# Nanobody design against a bacterial XRE family transcriptional regulator

The target, an XRE family transcriptional regulator (possibly a single domain of it): MSRELQNSPDILARAFGDVLRSVRKERGLSQEELGDESGYHRTYVSLLERGLKSPSLQTIFQLAHALNTPPSKLLADVEGVMREMTP

The starting nanobody, numbered sequentially along its chain: QVQLVETGGGLVQPGGSLRLSCTASGFTSSVSARTWYRQAPGKQRELVAVISPSGGLTNYTDSVRGRFTISRDNTKNMVYLQMNSLKPEDTAVYYCNVSRSSSWGQGTQVTVSS

Computed backbone of the complex, before any changes:
């Protein structure tokens, strides 16, 4: 496996965005509904899910609470994806 | 408990193509990465491709990069491996998996023979 993905400066943002989208869809929420529940505009949710913005710690907590999941579980899932993408 | 079924293998000539499919049942988490592995006779099982939970990230072992494409359809709980420009070195049993689970399916045989 190539190590380009592991060493990308935005791999964390991309992994976070991928996990965020997966959990949001699992909960049956649109990007707009997640935005409304978390206090962010739909456009910002879209940027996060595409890995184009890095969330602050506060953003992570607000999104996790809107998704009814512990922030620690959300971050553990992000770590898991990062490990799997760089075998 | 996860149950995995691989299909789509077969015998092809070098340069040919195959599309493998993986059905999964019995697991409930949507946030798991999905993988394809292969095992040639007398060799250890090796990772071939990985795809992130939403499909936005992929990675491949160097020997297949540019020739194989992993994809997923979460509405059908399906994972695919499109294999193009097949070489005799690709001959192996191919397995799919979920986050390196210890549960394995029967695999699907791919044989590339001149």
């Amino acid at each position: 496996m190539s190590r380009e993905l592991q060493n990308s400066p935005d791999i964390l943002a991309r992994a976070f965005g991928d996990v965020l989208r997966s959990v949001r869809k699992e909960r049956g929420l649109s990007q707009e509904e997640l935005g409304d529940e978390s206090g962010y505009h739909r456009t910002y949710v879209s940027l996060l899910e595409r890995g184009l913005k890095s969330p602050s710690l506060q953003t992570i907590f607000q999104l996790a609470h809107a998704l009814n999941t512990p922030p620690s579980k959300l971050l553990a899932d992000v770590e898991g994806v990062m490990r799997e993408m760089t075998p | 408990q996860v149950q995995l079924v691989e299909t789509g293998g077969g015998l092809v000539q070098p340069g040919g193509s195959l599309r493998l499919s993986c059905t999964a049942s019995g697991f409930t988490s949507s946030v798991s990465a999905r993988t394809w592995y292969r095992q040639a006779p007398g060799k250890q099982r090796e990772l071939v491709a990985v795809i992130s939970p939403s499909g936005g990230l992929t990675n491949y072992t160097d020997s297949v990069r540019g020739r194989f494409t992993i994809s997923r359809d979460n509405t059908k709980n399906m994972v695919y491996l499109q294999m193009n420009s097949l070489k005799p070195e690709d001959t192996a049993v191919y397995y799919c998996n979920v986050s390196r689970s210890s549960s394995w399916g029967q695999g699907t045989q791919v044989t590339v023979s001149s």

Nothing here has been tested in the laboratory, and all structures and effects on binding are a model's predictions.

1. What happens when the binder takes Gly56Lys and Leu57Ile in CDR2? The Gly56 backbone hydrogen-bonds to target Asp18, while Leu57 rests against target Arg14, Ala15 and Met85. The variant scores far below the starting design, which remains the current lead. The model finds no reliable placement for it. Added bulk at 56 or branching nearer the backbone at 57 could disturb the loop.

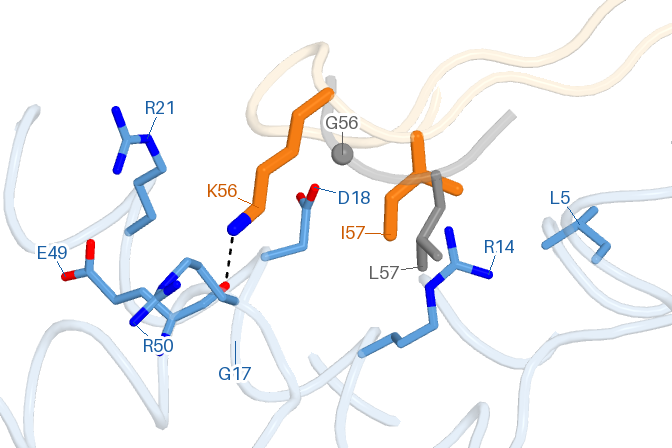
Gly56Lys and Leu57Ile near target Arg14, Asp18 and Arg21, with old side chains gray, new ones orange and target residues blue. Only one of the repeated predictions is pictured each time, with dashes for its possible hydrogen bonds; the text follows the consensus of the predictions, so the two can differ.

2. How does Asn59Leu fare? Binder Asn59, in CDR2, touches target Met1 and Leu5 and hydrogen-bonds to the backbone of Met85. The replacement is predicted to strengthen binding, and the variant becomes the current lead. Leu59 gives up that bond and settles against target Ser2, Leu5, Met85 and Pro87. This largely nonpolar patch probably suits a hydrocarbon side chain better than an amide.

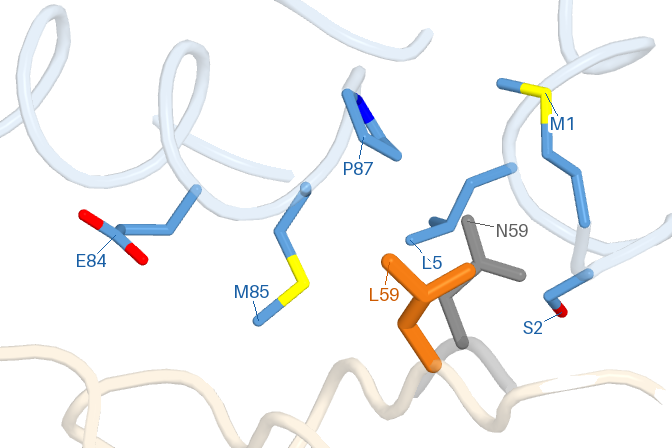
Asn59Leu beside target Met1, Ser2, Leu5, Met85 and Pro87.

3. What comes of pairing Pro53Ser with Leu59Asn? Binder Pro53, in CDR2, leans on target Val81, and Leu59 covers the patch around target Leu5 and Met85. The pair scores far below the current lead and is dropped. No dependable complex emerges. Since the starting design docks with Asn59, suspicion falls on Ser53, which lacks proline's rigidity and nonpolar ring.

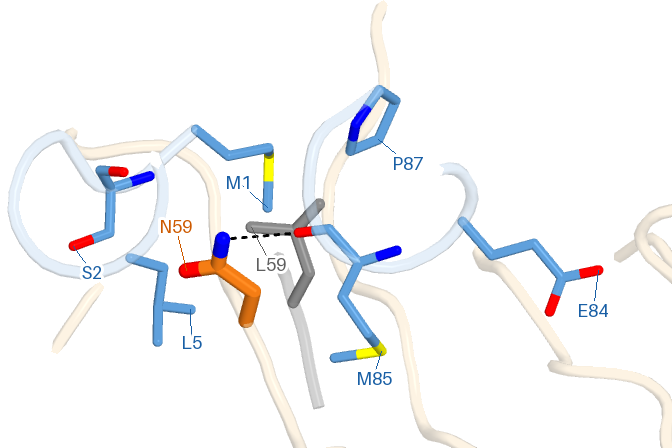
Leu59Asn among target Met1, Ser2, Leu5, Met85 and Pro87.

4. How does CDR2 respond to Gly56Pro and Thr58Pro? Binder Gly56 bonds through its backbone to target Asp18, and Thr58 only grazes target Leu5. Predicted binding weakens sharply, so neither is kept. The variant's position on the target is uncertain. Proline restricts the backbone and has no amide hydrogen to donate, so either replacement might spoil the loop.

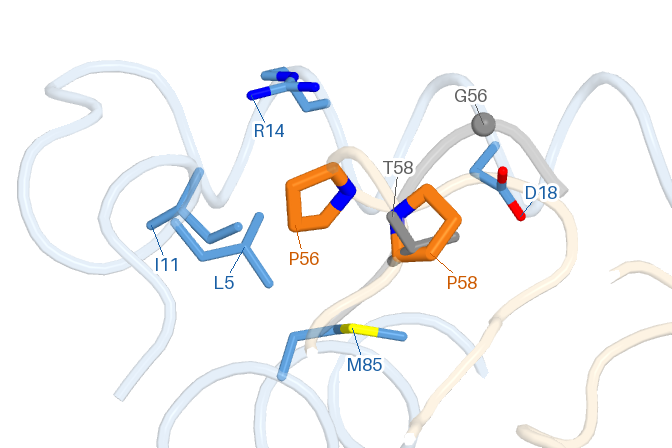
Gly56Pro and Thr58Pro, laid onto the earlier design's pose, near target Leu5, Arg14, Asp18 and Met85.

5. What do Ile51Val and Gly56Asn do together? Binder Ile51, also in CDR2, has marginal contact with target Met85, while Gly56 bonds to target Asp18. This variant scores below the current lead, which stands. Val51 stays marginal, and Asn56 loses the bond, merely brushing target Asp18 and Arg21. Binder Ser52, Ser54 and Leu57 also lose some packing, suggesting a shifted loop, though either replacement could contribute.

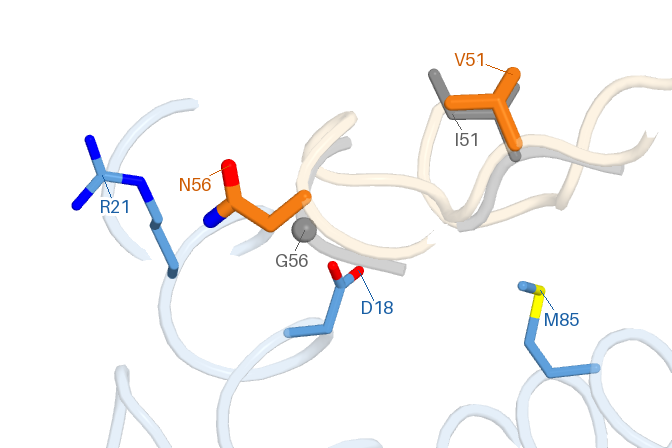
Ile51Val and Gly56Asn with target Asp18, Arg21 and Met85.

6. What about Gly56Leu alone? It puts a nonpolar side chain where the binder's glycine offers only its backbone to target Asp18. The model predicts weaker binding, and glycine stays. Leu56 loses the bond and skims target Asp18 and Arg21, with the same neighboring losses as Asn56. That shared pattern suggests that, in this lead, a side chain here unsettles the loop whatever its polarity.

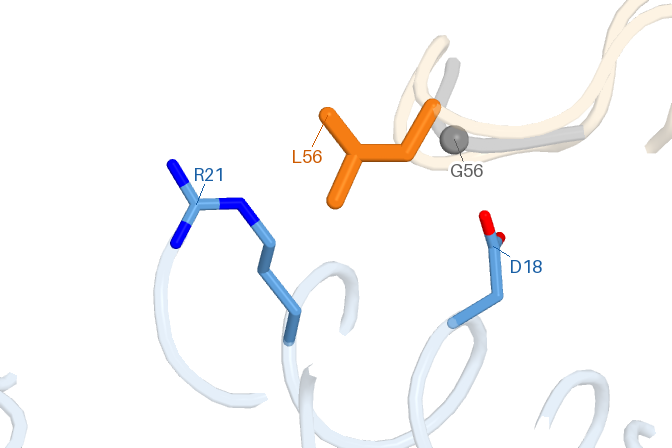
Gly56Leu next to target Asp18 and Arg21.

7. Where do Ser30Thr and Ser54Ala take the design? Binder Ser30, in CDR1, hydrogen-bonds to target Glu26 and, through its backbone, to Ser22. Binder Ser54, in CDR2, bonds to target Asp18 through both side chain and backbone and nestles against Asp18, Arg21 and Ser22. The variant scores above the current lead and takes its place. Both new residues keep their backbone bonds but lose the side-chain ones. Ala54 retains its packing, and binder Val31 trades target Val19 for Ser22. The lost bonds may have been worth little against competing water, but neither replacement can be credited separately.

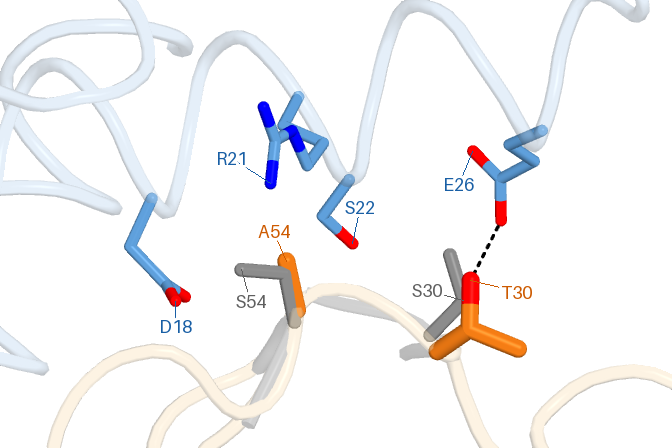
Ser30Thr and Ser54Ala along target Asp18, Arg21, Ser22 and Glu26.

8. Does Ser102Asp make a difference? Binder Ser102 sits in CDR3 without any lasting contact with the target. The variant scores about level with the current lead and is not adopted. Asp102 makes no consistent contact either, so its charge is probably too remote to matter.

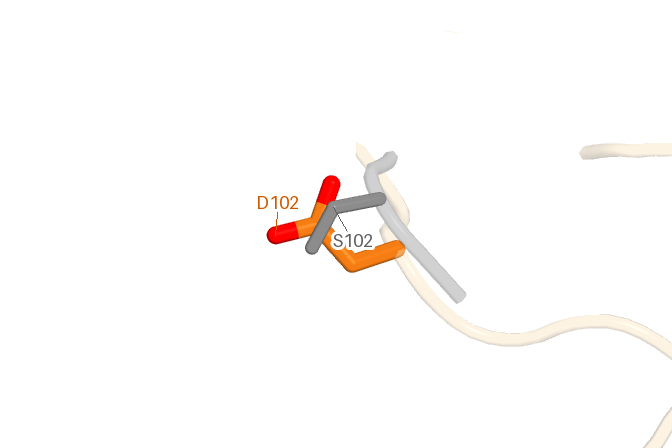
Ser102Asp, with no target residue close enough to be drawn.

9. What does Leu59Asn do by itself? In the current lead, binder Leu59 touches target Met1, Ser2, Leu5, Met85 and Pro87. The reversal is predicted to weaken binding, so leucine remains. Asn59 recovers its hydrogen bond to the target's Met85 backbone but gives up the packing. Here that bond apparently cannot make up for uncovering the nonpolar patch.

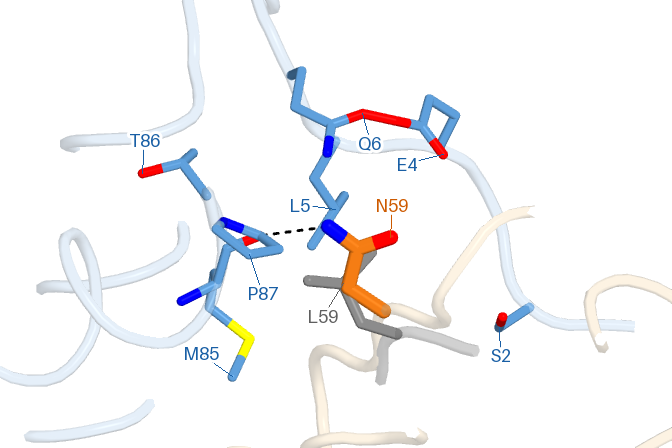
Leu59Asn near target Ser2, Leu5, Met85, Thr86 and Pro87.

10. How does Ser99Asn play out in CDR3? Binder Ser99 lies against target Glu84 and hydrogen-bonds to it. Predicted binding is essentially unchanged, and the current lead keeps its serine. Asn99 loses the bond and hardly reaches the glutamate, which suggests that this polar contact contributes little.

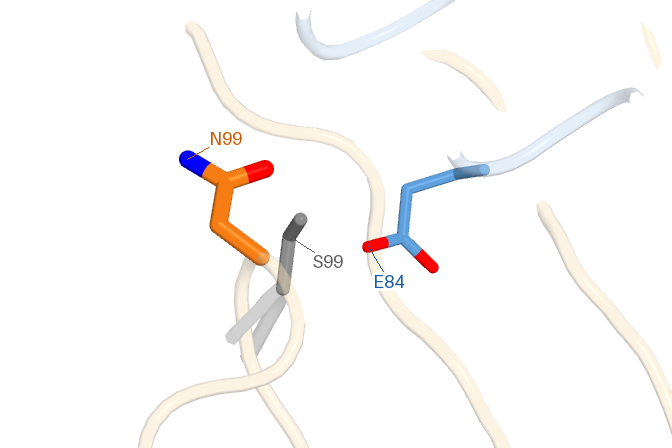
Ser99Asn beside target Glu84.

11. What follows from Val31Ile in CDR1? Binder Val31 fits against target Ser22, Val23 and Asp77. The variant scores below the current lead and is set aside. Ile31 touches the same residues, so the contacts do not explain the drop. The extra carbon may simply crowd a space that valine already fills.

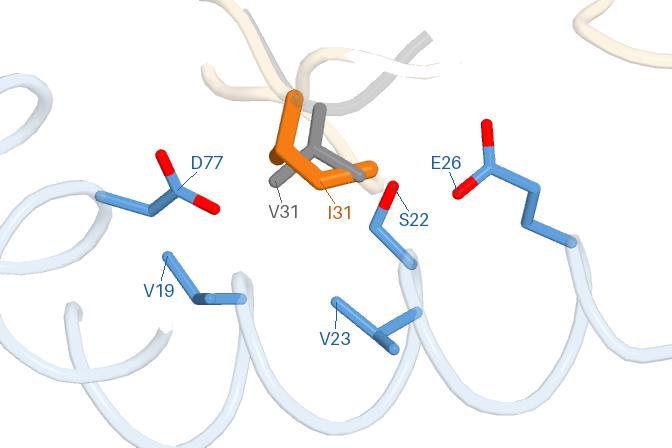
Val31Ile among target Val19, Ser22, Val23, Glu26 and Asp77.

12. What is the effect of Ala54Tyr? Binder Ala54 tucks against target Asp18, Arg21 and Ser22, with its backbone bonded to Asp18. A large loss of binding is predicted, and alanine stays. Tyr54 keeps the bond, but of its packing partners only Ser22 remains. Binder Val31 loses its hold on target Ser22, Val23 and Asp77, while new contacts appear around Glu84, Met85 and Pro87. The bulky ring probably tilts the binder away from the helix carrying Ser22.

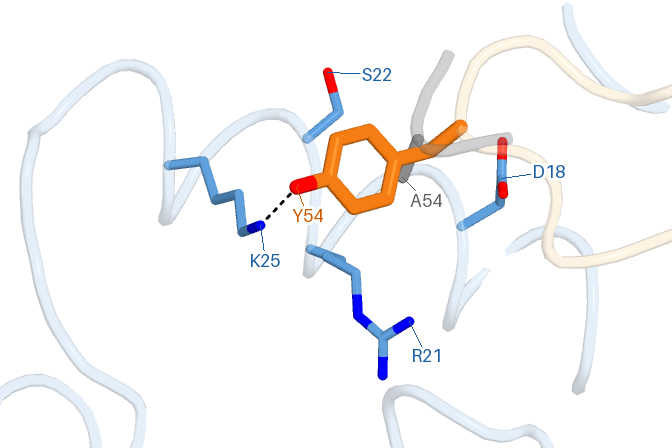
Ala54Tyr near target Asp18, Arg21, Ser22 and Lys25.

13. How do Gly56Leu and Leu59Thr behave in combination? Binder Gly56 bonds to target Asp18, and Leu59 spans the patch around target Leu5, Met85 and Pro87. The pair scores much the same as the current lead, which is retained. This time Leu56 keeps the backbone bond and rests on target Asp18 and Arg21. Thr59 exchanges packing for a bond to the target's Met85 backbone, and binder Arg65 leaves target Ser2. Gains at 56 may offset losses at 59, so the tolerance of both positions seems to depend on their surroundings.

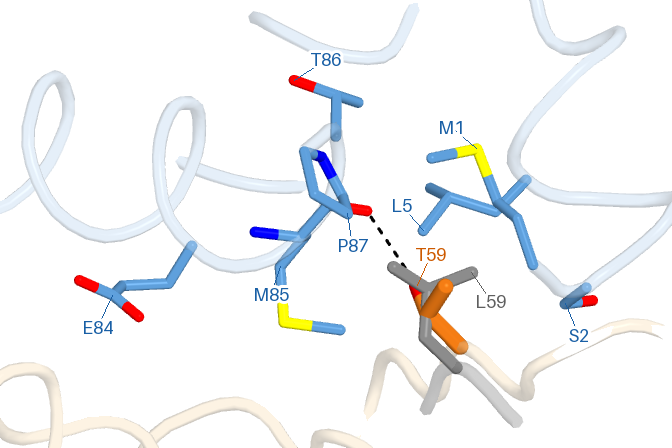
Leu59Thr with target Met1, Ser2, Leu5, Met85 and Pro87.

14. What results from Pro53Tyr and Gly55Tyr? Binder Pro53 meets target Val81, and the backbone of Gly55, in the same loop, hydrogen-bonds to target Asp18. The variant falls far below the current lead in score and goes no further. It cannot be docked with any certainty. Large rings probably overfill this close-fitting turn, though their separate effects are unknown.

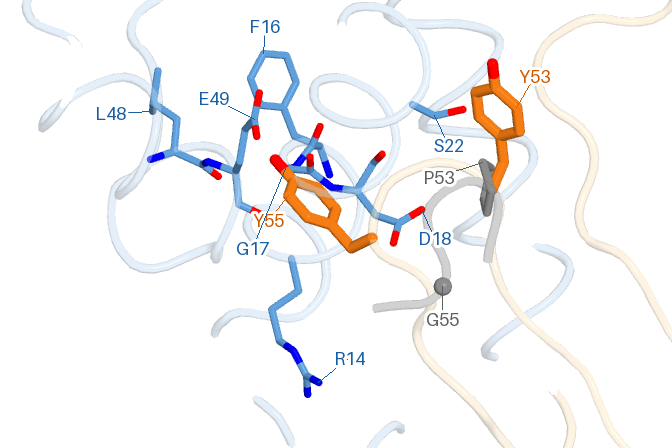
Pro53Tyr and Gly55Tyr, laid onto the earlier design's pose, near target Arg14, Gly17, Asp18 and Ser22.

15. What does Leu57Ser change? In the current lead, binder Leu57 lies against target Ile11, Arg14 and Met85. The replacement is predicted to weaken binding greatly and is rejected. Ser57 makes only glancing contact with target Arg14, Asp18 and Met85, although binder Val31 regains target Val19. A short polar side chain probably cannot cover the nonpolar surface here, which includes the hydrocarbon stem of the arginine.

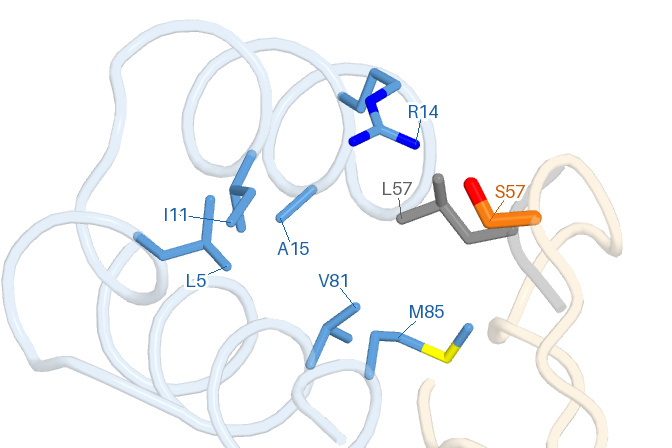
Leu57Ser facing target Ile11, Arg14, Ala15 and Met85.

16. How do Leu57Phe and Leu59Met compare with the leucines? Binder Leu57 touches target Ile11, Arg14 and Met85, while Leu59 reaches target Met1, Ser2, Leu5, Met85 and Pro87. The variant scores below the current lead, so both leucines stay. Phe57 adds target Ala15 and Asp18 to its contacts, but Met59 keeps only Met85. Binder Val31 and Arg65 also lose contacts. Shape seems to matter as well as nonpolar character, though either replacement could be responsible.

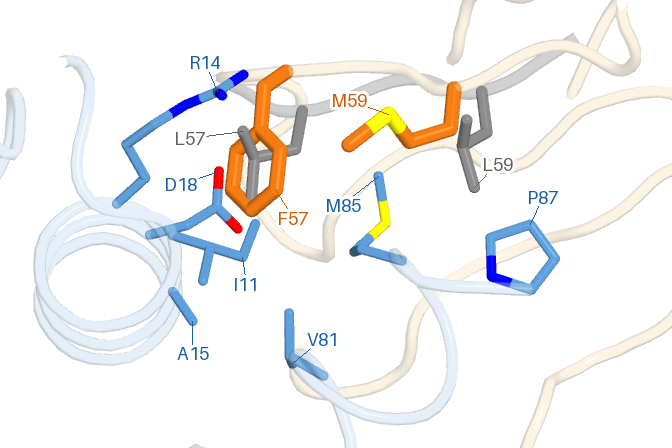
Leu57Phe and Leu59Met with target Ile11, Arg14, Ala15, Asp18, Met85 and Pro87.

17. What if Gly56Tyr is joined by Leu57Ala? Binder Gly56 supplies a backbone bond to target Asp18, and Leu57 covers target Ile11, Arg14 and Met85. Modelled binding is much weaker, and the current lead stands. The model settles on no trustworthy arrangement. Shortening residue 57 may remove needed packing, as serine appears to, and the ring at 56 could add strain.

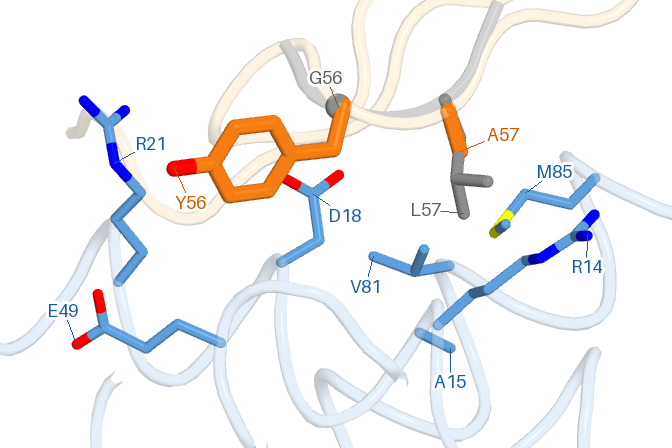
Gly56Tyr and Leu57Ala near target Arg14, Asp18, Arg21 and Met85.

18. What do Ala33Val and Ser102Asp bring? Binder Ala33, in CDR1, touches target Glu84, whereas Ser102 has no regular partner. This variant scores above the current lead and succeeds it. Val33 reaches target Val81 and Met85 as well as Glu84. Binder Arg100 gains hydrogen bonds to the backbone of target Glu84 and Thr86 and is no longer close to the like-charged Arg83, while binder Leu57 loses target Met85. Asp102 still has no steady contact and made little difference alone, so the gain probably comes from valine filling nonpolar space.

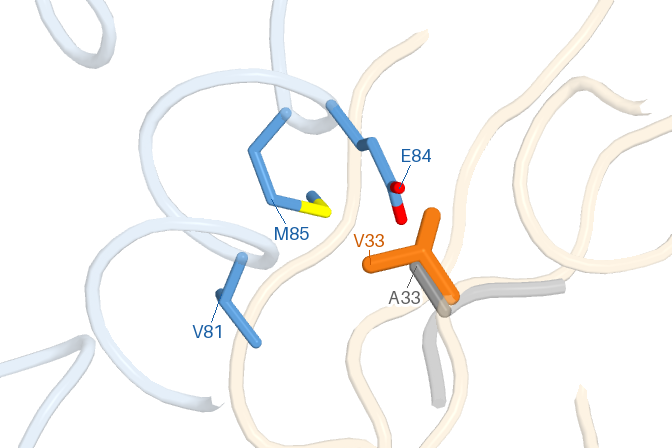
Ala33Val against target Val81, Glu84 and Met85.

The best design overall carries Ser30Thr, Ala33Val, Ser54Ala, Asn59Leu and Ser102Asp. It scores far above the starting design, and its interface is predicted with confidence.

Its sequence is: QVQLVETGGGLVQPGGSLRLSCTASGFTSTVSVRTWYRQAPGKQRELVAVISPAGGLTLYTDSVRGRFTISRDNTKNMVYLQMNSLKPEDTAVYYCNVSRSDSWGQGTQVTVSS

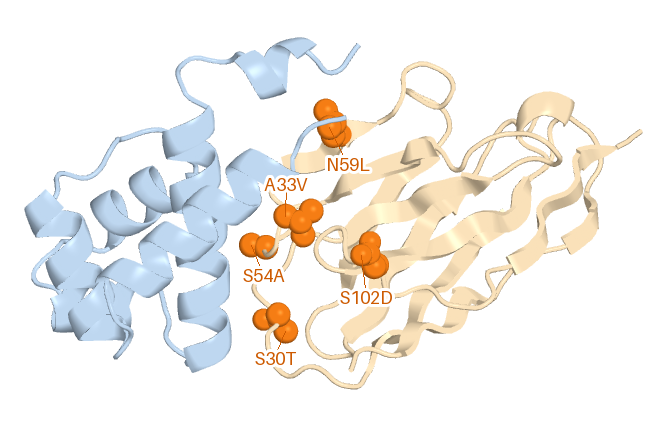
The whole final complex, with the target pale blue, the binder pale orange and side chains that differ from the start as orange spheres.

For this target, the predictions favor a compact CDR2 turn around the target's Asp18, which accepts hydrogen bonds from binder Ser52 and the backbones of Ala54, Gly55 and Gly56. Position 54 does best small, and glycine is the safest choice at 56, although leucine is tolerated in a variant with Thr59.

They also favor nonpolar side chains of modest size. Binder Pro53 and Val33 meet target Val81, while Val33, Val50 and Leu59 gather around target Met85. Leucine is preferred at binder position 57, against target Arg14, and valine at 31, against target Ser22, Val23 and Asp77. In CDR3, Arg100 holds the target backbone at Glu84 and Thr86, though it is never varied, and the replacements at 99 and 102 matter little on their own.

The modelled results argue against aromatic rings or new prolines in the CDR2 turn, losing Pro53, shortening Leu57, enlarging Val31, or trading Leu59's packing for an asparagine's hydrogen bond.